Mutations in an antibody Fv modelled against a MoaD/ThiS family protein

The target was a MoaD/ThiS family protein from Tissierellia, possibly a single domain of it, with the sequence (residues unprefixed below): MIIKISKVFLYNSDLKGVIELEIKDNTTVNDVIKLLSLDNTDYAMFFINDKIAGKSDMLKNEDTLTILPICDGG

The starting Fv, with heavy (H:) and light (L:) chains each numbered sequentially, was: VH: EVQLVESGGGLVKPGGSLKLSCAASGFDFDFFKMSWVRQSPEKRLEWVATIRQSGRKKYYPDSVKGRFTISRDNAKNTLYLQMSSLRSDDTAIYYCTRNYIGSNRFEYWGQGTILTVSS VL: DIVVTQSPKFMSTSAGDRVSITCKARQDIDDDLNWYQQKPGQSPKLLIYRASNRHTGVPDRFTGSGSGTDFTLTISSVQSEDVADYFCQQDYSELATFGAGTKLELK

In silico complex, binder last:
């Protein structure tokens, strides 16, 4: 799967903004957040293939997960 | 704690075959690319294989391509390296490594297992 | 293959000295260069990643710098426990490559 992450969540991380990852069955958005050790995701929006998603939503290897800040007015 | 334990090294004659194993624990094995890196008697480091999480995609340098096969058993948390057509310049310490997510950074290393290829 | 060339091959220094090791990539690799330390009788361990970031537990005296093609590992005040081999490694392509190594000894 492909993971696209806003720079806001990468401030103290060595991750690139786009990551290719293979996942197992029943992997959730929250599992990926924990795996990548992302901070401050309480104010993040999650999108699976451009559709709004939550931390408990399941992922497939063909999915793209996009992680953006809630801050729209910015 | 992340642990990687290699085994299966030994003495082999030129042209022979040997299979190395690496037992992994302390992390979700299925989520990580895994690699083998070897160190020659002259202490030079050489990456020799990487396998993606599902085991479908594998990468090798030209020095071992066609002779070495990396594989994984995700149910057993075990990484393997099947080596064939061995040559004296394959003599090295072979390390099992875990790649950092999304990269080819070798974040954790085992203690290594020794392969000697000699007449 | 992306060749990385490391120098010097050997360095003898005194405790408290400042030392630098260089790594040159044959092409632009952004900041995708890692440094590894291997103490006598031990496995390599990650020291610096993405050119300048210290791995967990690495002392502040280790500093990585550079981008593009030219990279440097600096030890600001060498300690006795820093006697080791040091290797750079490019992380830019799937075909990882290492520098030839630098042996650091104390006089």
């Amino acid at each position: 799967m492909i993971i696209k992450i806003s720079k806001v969540f990468l401030y103290n991380s060595d991750l690139k903004g786009v990551i290719e990852l293979e996942i197992k069955d029943n992997t959730t958005v929250n599992d990926v957040i924990k795996l990548l050790s992302l901070d401050n995701t309480d104010y993040a929006m999650f999108f699976i293939n451009d559709k709004i998603a939550g931390k408990s939503d399941m992922l497939k290897n063909e999915d793209t997960l996009t992680i953006l800040p809630i801050c729209d007015g910015g | 704690e992340v642990q990687l334990v290699e085994s299966g090294g030994g003495l082999v004659k030129p042209g022979g075959s040997l299979k190395l194993s690496c037992a992994a624990s302390g992390f979700d094995f299925d989520f990580f690319k895994m690699s083998w890196v070897r160190q020659s008697p002259e202490k030079r480091l050489e990456w020799v294989a990487t396998i993606r999480q599902s085991g479908r995609k594998k990468y090798y340098p030209d020095s071992v391509k066609g002779r070495f096969t990396i594989s994984r058993d995700n149910a057993k948390n075990t990484l393997y390296l099947q080596m064939s057509s061995l040559r004296s310049d394959d003599t090295a310490i072979y390390y099992c490594t875990r790649n950092y997510i999304g990269s080819n950074r070798f974040e954790y290393w085992g203690q290594g297992t020794i392969l000697t290829v000699s007449s | 293959d992306i060749v990385v060339t490391q120098s010097p091959k050997f360095m003898s220094t005194s405790a408290g000295d400042r030392v630098s090791i260089t790594c040159k990539a044959r092409q632009d690799i952004d900041d995708d260069l890692n440094w590894y330390q291997q103490k006598p009788g031990q496995s390599p361990k990650l020291l610096i990643y993405r050119a300048s970031n210290r791995h967990t537990g690495v002392p502040d005296r280790f500093t990585g710098s550079g981008s593009g093609t030219d990279f440097t590992l600096t030890i600001s005040s060498v300690q006795s426990e820093d006697v080791a081999d040091y290797f750079c490694q490019q992380d830019y392509s799937e075909l990882a490559t290492f520098g030839a190594g630098t042996k650091l000894e104390l006089k």

All structures and effects on binding reported here were computed, and none was measured experimentally.

The first design combined H:D30->F + H:F31->Y + H:Y100->N. In CDR-H1, H:D30 had grazed E22 and K24, and H:F31 had rested on K24 and L35; in CDR-H3, H:Y100 had hydrogen-bonded to D14 and lain against L15. The combination was expected to enhance affinity and became the parent sequence. H:F30 packed against I23 and K24, H:Y31 kept its predecessor's partners, and H:N100 only brushed D14. Added nonpolar contact at H:30 may have outweighed the loss at H:100, although the mutations were not separated.

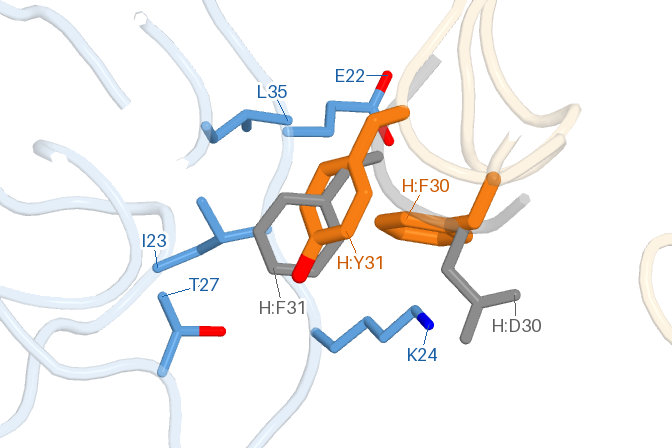
H:F31->Y and H:D30->F near E22, I23, K24 and L35, with old side chains in gray, new ones in orange and target residues in blue. In every panel, a dashed line is a polar contact in that particular model; the text counts only contacts that most of the models share.

Next came H:R52->Y + H:Q53->R + L:R50->Q. In CDR-H2, H:R52 had formed salt bridges with E20 and E22, and H:Q53 had leaned on E22; L:R50 in CDR-L2 had bonded to the L15 backbone and touched K16. This design scored far below the parent sequence and was dropped. No reliable pose emerged, so the loss of charge pairing with the glutamates is only a possible cause.

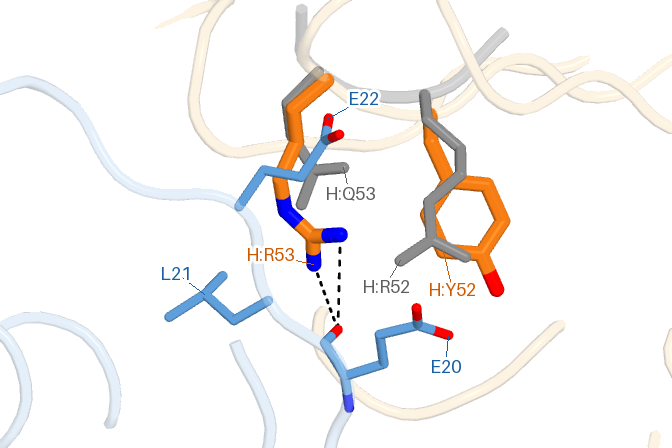
H:Q53->R and H:R52->Y beside E20, L21 and E22.

H:F30->D + H:Q53->E + H:R105->M replaced the ring on I23 and K24, the glutamine on E22 and a CDR-H3 salt bridge to D14. The set was predicted to be harmful and was not kept. H:D30 paired with K24 but left I23, H:E53 brought a negative charge close to E22, and H:M105 scarcely reached D14. Lost packing and charge repulsion could both have contributed.

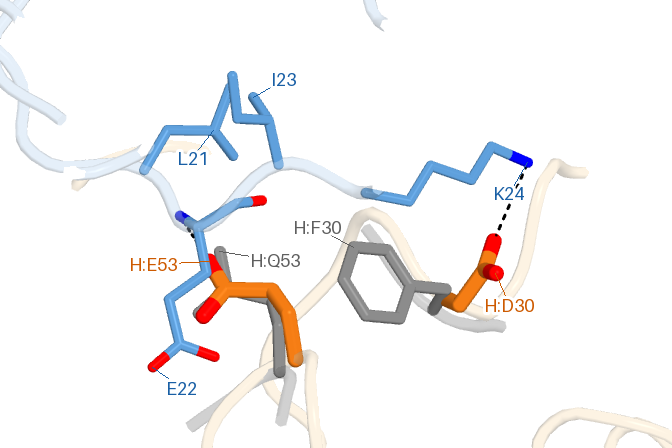
H:Q53->E and H:F30->D beside E22, I23 and K24.

Another design carried H:Q53->I + L:Y49->I + L:R50->Y. H:Q53 had contacted E22, the framework residue L:Y49 had lain against D14, and L:R50 had engaged L15 and K16. It scored below the parent sequence, which was retained. The complex could not be modelled with confidence, leaving no contacts to explain the decline.

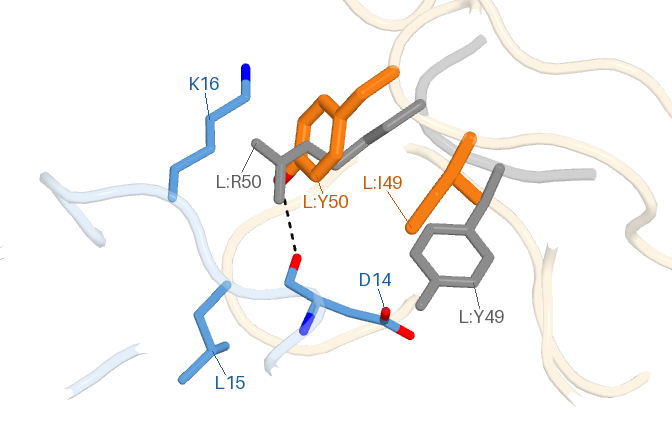
L:R50->Y and L:Y49->I near D14, L15 and K16.

The single mutation H:S103->G altered a CDR-H3 residue with no persistent target contact. It was expected to help and entered the parent sequence. The glycine made no steady contact either, and H:R52 lost its salt bridge to E22 and its packing on E20. The contacts did not account for the gain; glycine may have let the loop adopt a more suitable shape.

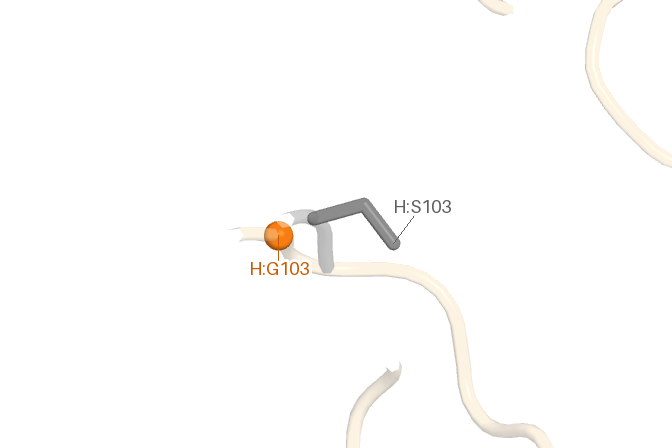
H:S103->G, with no target residue close enough to be drawn.

H:Y31->W + H:R105->M + H:E107->K followed. H:Y31 had covered K24 and L35, while H:R105 had formed a salt bridge with D14 and H:E107 had sat near that same acid. The design scored above the parent sequence and replaced it. The larger H:W31 ring extended to L21 and I23, H:M105 packed against D14, and H:K107 took over the salt bridge. H:N100 also gained a hydrogen bond to the D14 backbone. Turning repulsion into attraction at H:107 and covering more hydrophobic surface were both plausible benefits.

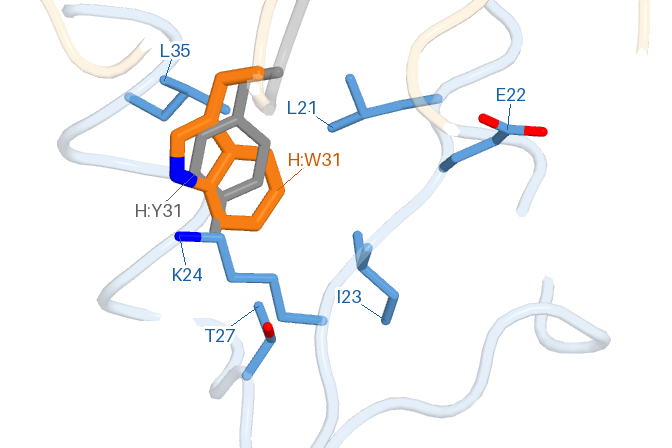
H:Y31->W among L21, I23, K24 and L35.

In H:W31->Y + L:R50->S, the mutations removed the tryptophan spanning L21, I23, K24 and L35, and an arginine that now touched D14 and bonded to the backbone of L10 and S13. The pair was predicted to be harmless but no advance, so the parent sequence stood. H:Y31 gave up L21, and L:S50 merely skimmed K16. Apparently neither the full reach of tryptophan nor the arginine's hydrogen bonds were essential.

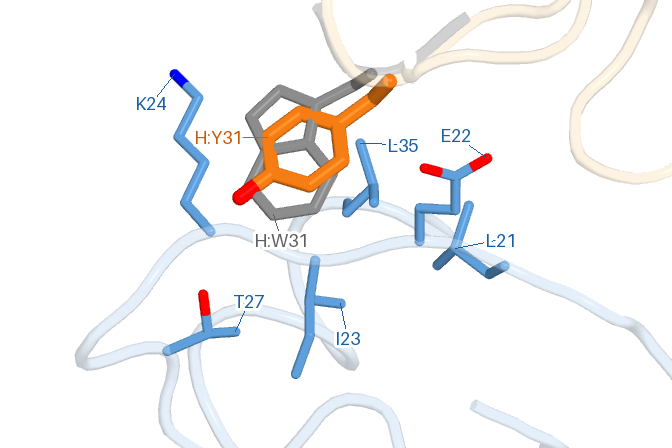
H:W31->Y near L21, I23, K24 and L35.

The next pair was H:I101->L + L:Y49->S. H:I101 in CDR-H3 had nestled against L15, L35 and L36, and L:Y49 had lain along N12, S13 and D14, bonding to the N12 backbone. These mutations were predicted to be helpful and were both carried forward. H:L101 additionally reached L21, whereas L:S49 nearly withdrew from the target. L:R50 regained its bond to the L15 backbone, and L:D91 in CDR-L3 formed a salt bridge with K16. Leucine may have fitted the hydrophobic patch better, or the small serine may have let neighbouring residues settle closer.

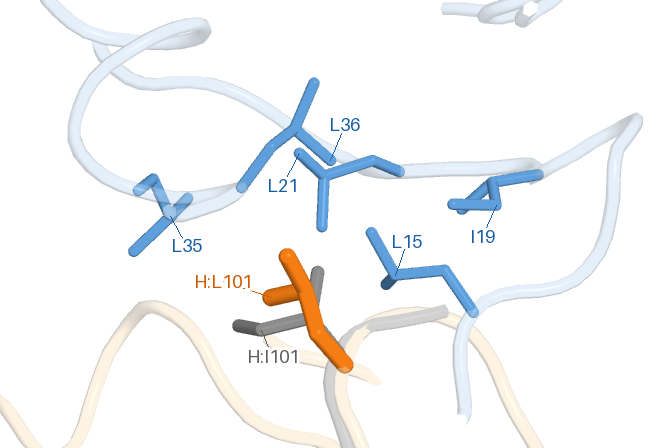
H:I101->L among L15, L21, L35 and L36.

H:F30->D was then made alone, at a ring that had lain across E22, I23 and K24. It was expected to reduce affinity sharply and was rejected. H:D30 formed a salt bridge with K24 but abandoned E22 and I23, and H:N100 lost its backbone bond to D14. An exposed ion pair, which competes with water, was evidently a poor substitute for aromatic packing here.

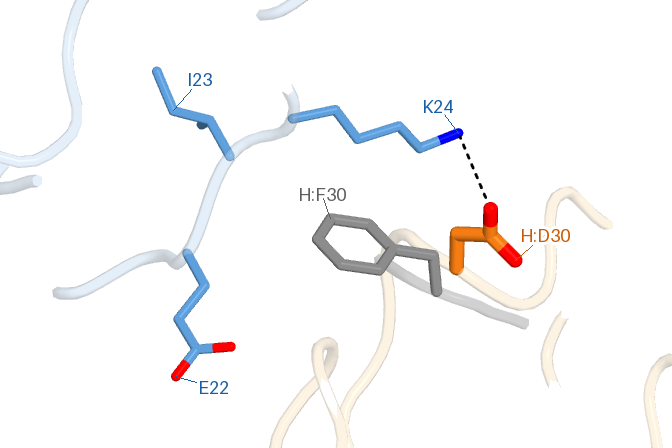
H:F30->D beside E22, I23 and K24.

A further design combined H:R52->G + H:L101->M + L:S49->L. H:R52 had paired with E20, H:L101 had contacted L15, L21, L35 and L36, and L:S49 had grazed D14. Together they were expected to hurt, and the parent sequence was kept. H:G52 lost E20, which paired with H:K57 instead; H:M101 lost L15; and L:L49 packed against D14. The salt bridge from H:D28 to K24 also disappeared. The new contacts presumably failed to offset these losses.

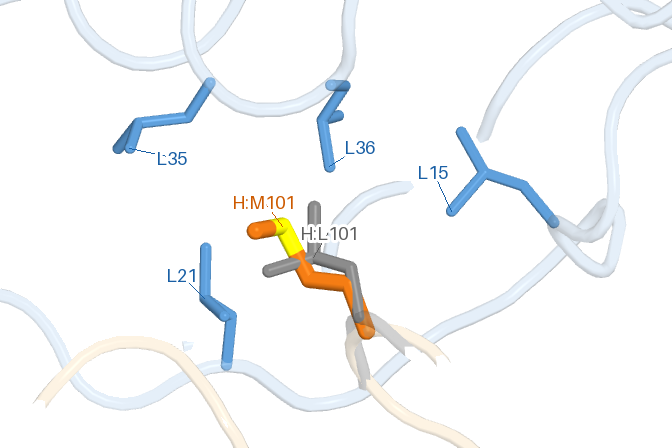
H:L101->M among L15, L21, L35 and L36.

H:W31->F + H:Q53->Y + H:G102->S changed the tryptophan over L21, I23, K24 and L35, the glutamine bonded to the E22 backbone, and a CDR-H3 glycine just touching I19 and E20. The result scored far below the parent sequence and was discarded. H:Y53 bonded to the E20 backbone and packed against L21 and E22, while H:S102 engaged K16 and I19. Both H:F31 and H:L101, however, lacked contact with L21. The added bulk may have displaced the loops from the hydrophobic patch.

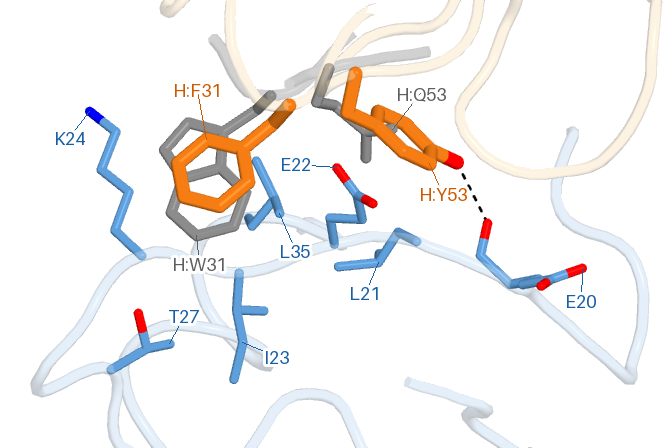
H:W31->F and H:Q53->Y near E20, L21, E22, I23, K24 and L35.

With H:F30->E + H:S54->K + H:K57->R, the residues replaced were the ring across E22, I23 and K24, a CDR-H2 serine bonded to E22 through both backbone and side chain, and a lysine at the edge of E20. This design was predicted to be very harmful and was not adopted. H:E30 paired with K24 but lost E22 and I23, H:K54 retained the backbone bond without the side-chain one, and H:R57 made no lasting contact. The resemblance to H:F30->D suggested that losing the ring was at least partly responsible.

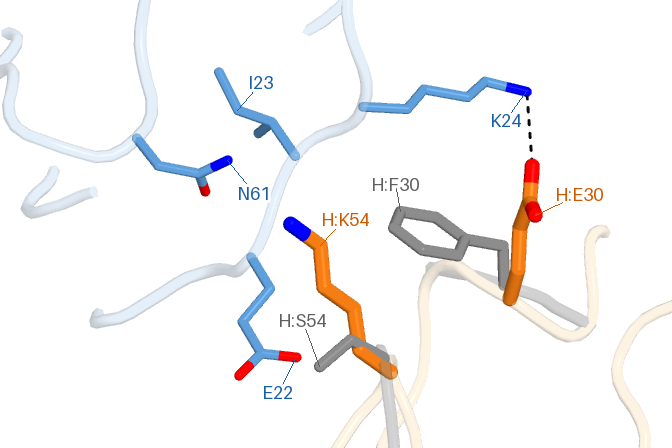
H:F30->E and H:S54->K near E22, I23 and K24.

H:W31->Y + H:L101->I altered the residues that shared L21 and L35, with H:W31 also touching I23 and K24, and H:L101 also touching L15 and L36. The design scored about level with the parent sequence, which stayed in place. H:Y31 kept K24 and L35, and H:I101 kept L21, L35 and L36. These positions thus seemed to tolerate similar side chains, and leucine alone was unlikely to explain the earlier gain from H:I101->L + L:Y49->S.

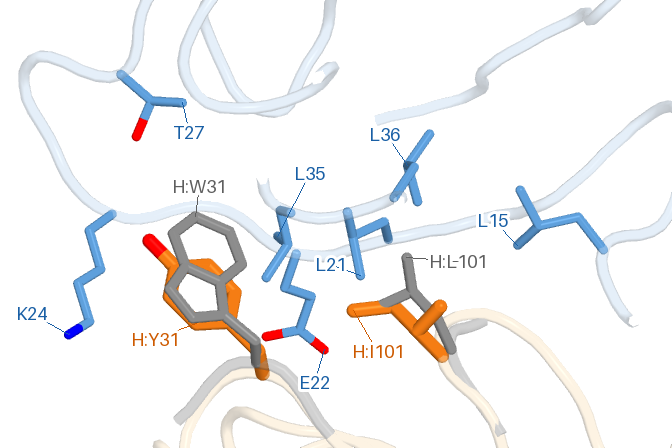
H:W31->Y and H:L101->I around L15, L21, K24, L35 and L36.

H:F30->D + H:N100->H + H:L101->I was also examined. H:F30 had covered E22, I23 and K24, H:N100 had bonded to the D14 backbone, and H:L101 had sat among the target's leucines. A large reduction in affinity was predicted, and the mutations were set aside. H:D30 retained only a salt bridge to K24, H:H100 bonded to D14 and touched L15, and H:I101 lost L15 and L21. Since H:F30->D had scored poorly alone, it could have sufficed to cause this drop.

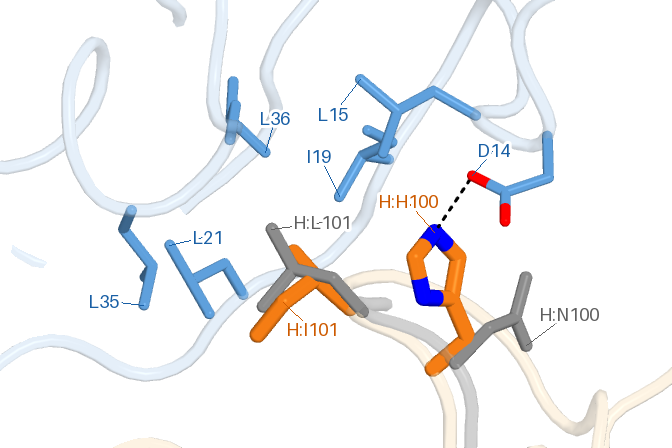
H:L101->I and H:N100->H near D14, L15, L21, L35 and L36.

In H:R52->S + H:Q53->K + L:N53->R, the outgoing residues had respectively paired with E20, bonded to the E22 backbone and, from CDR-L2, brushed S13. The combination was expected to hurt severely and was not retained. No dependable pose was obtained, so disruption of the CDR-H2 contacts remained a conjecture.

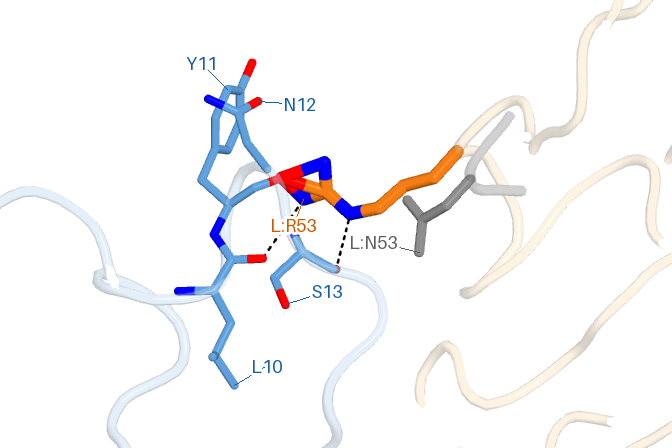
L:N53->R near L10, Y11, N12 and S13.

The best design overall was the parent sequence established by H:I101->L + L:Y49->S, which also carried H:D30->F + H:F31->W + H:Y100->N + H:S103->G + H:R105->M + H:E107->K. It had a confidently modelled interface and scored far above the starting Fv. Its sequence was: VH: EVQLVESGGGLVKPGGSLKLSCAASGFDFFWFKMSWVRQSPEKRLEWVATIRQSGRKKYYPDSVKGRFTISRDNAKNTLYLQMSSLRSDDTAIYYCTRNNLGGNMFKYWGQGTILTVSS VL: DIVVTQSPKFMSTSAGDRVSITCKARQDIDDDLNWYQQKPGQSPKLLISRASNRHTGVPDRFTGSGSGTDFTLTISSVQSEDVADYFCQQDYSELATFGAGTKLELK

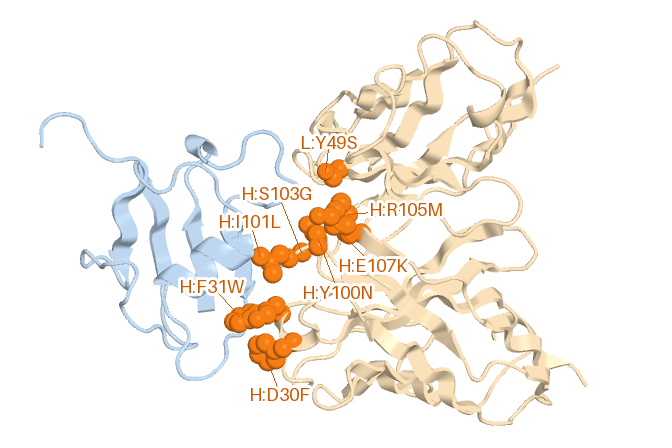
The whole final complex, with the target in pale blue, the binder in pale orange and side chains that differ from the start as orange spheres.

Overall, the predictions favored hydrophobic packing bordered by complementary charges. The clearest preference was for phenylalanine at H:30, across E22, I23 and K24. They also favored tryptophan or tyrosine at H:31, over K24 and L35, and leucine or isoleucine at H:101, against L21, L35 and L36. Around this core, the best model paired H:D28 with K24, H:R52 with E20, H:K107 with D14, and L:D32 and L:D91 with K16, while H:Q53 and H:S54 hydrogen-bonded to E22. Glycine was preferred to serine at H:103, and large side chains appeared dispensable at L:49 and L:50.

The predictions argued most strongly against an acid at H:30, despite its salt bridge to K24. Every design that replaced H:R52 or H:Q53 also scored lower, and acids placed near D14 or E22 appeared unfavorable, although those mutations were only ever tested alongside others.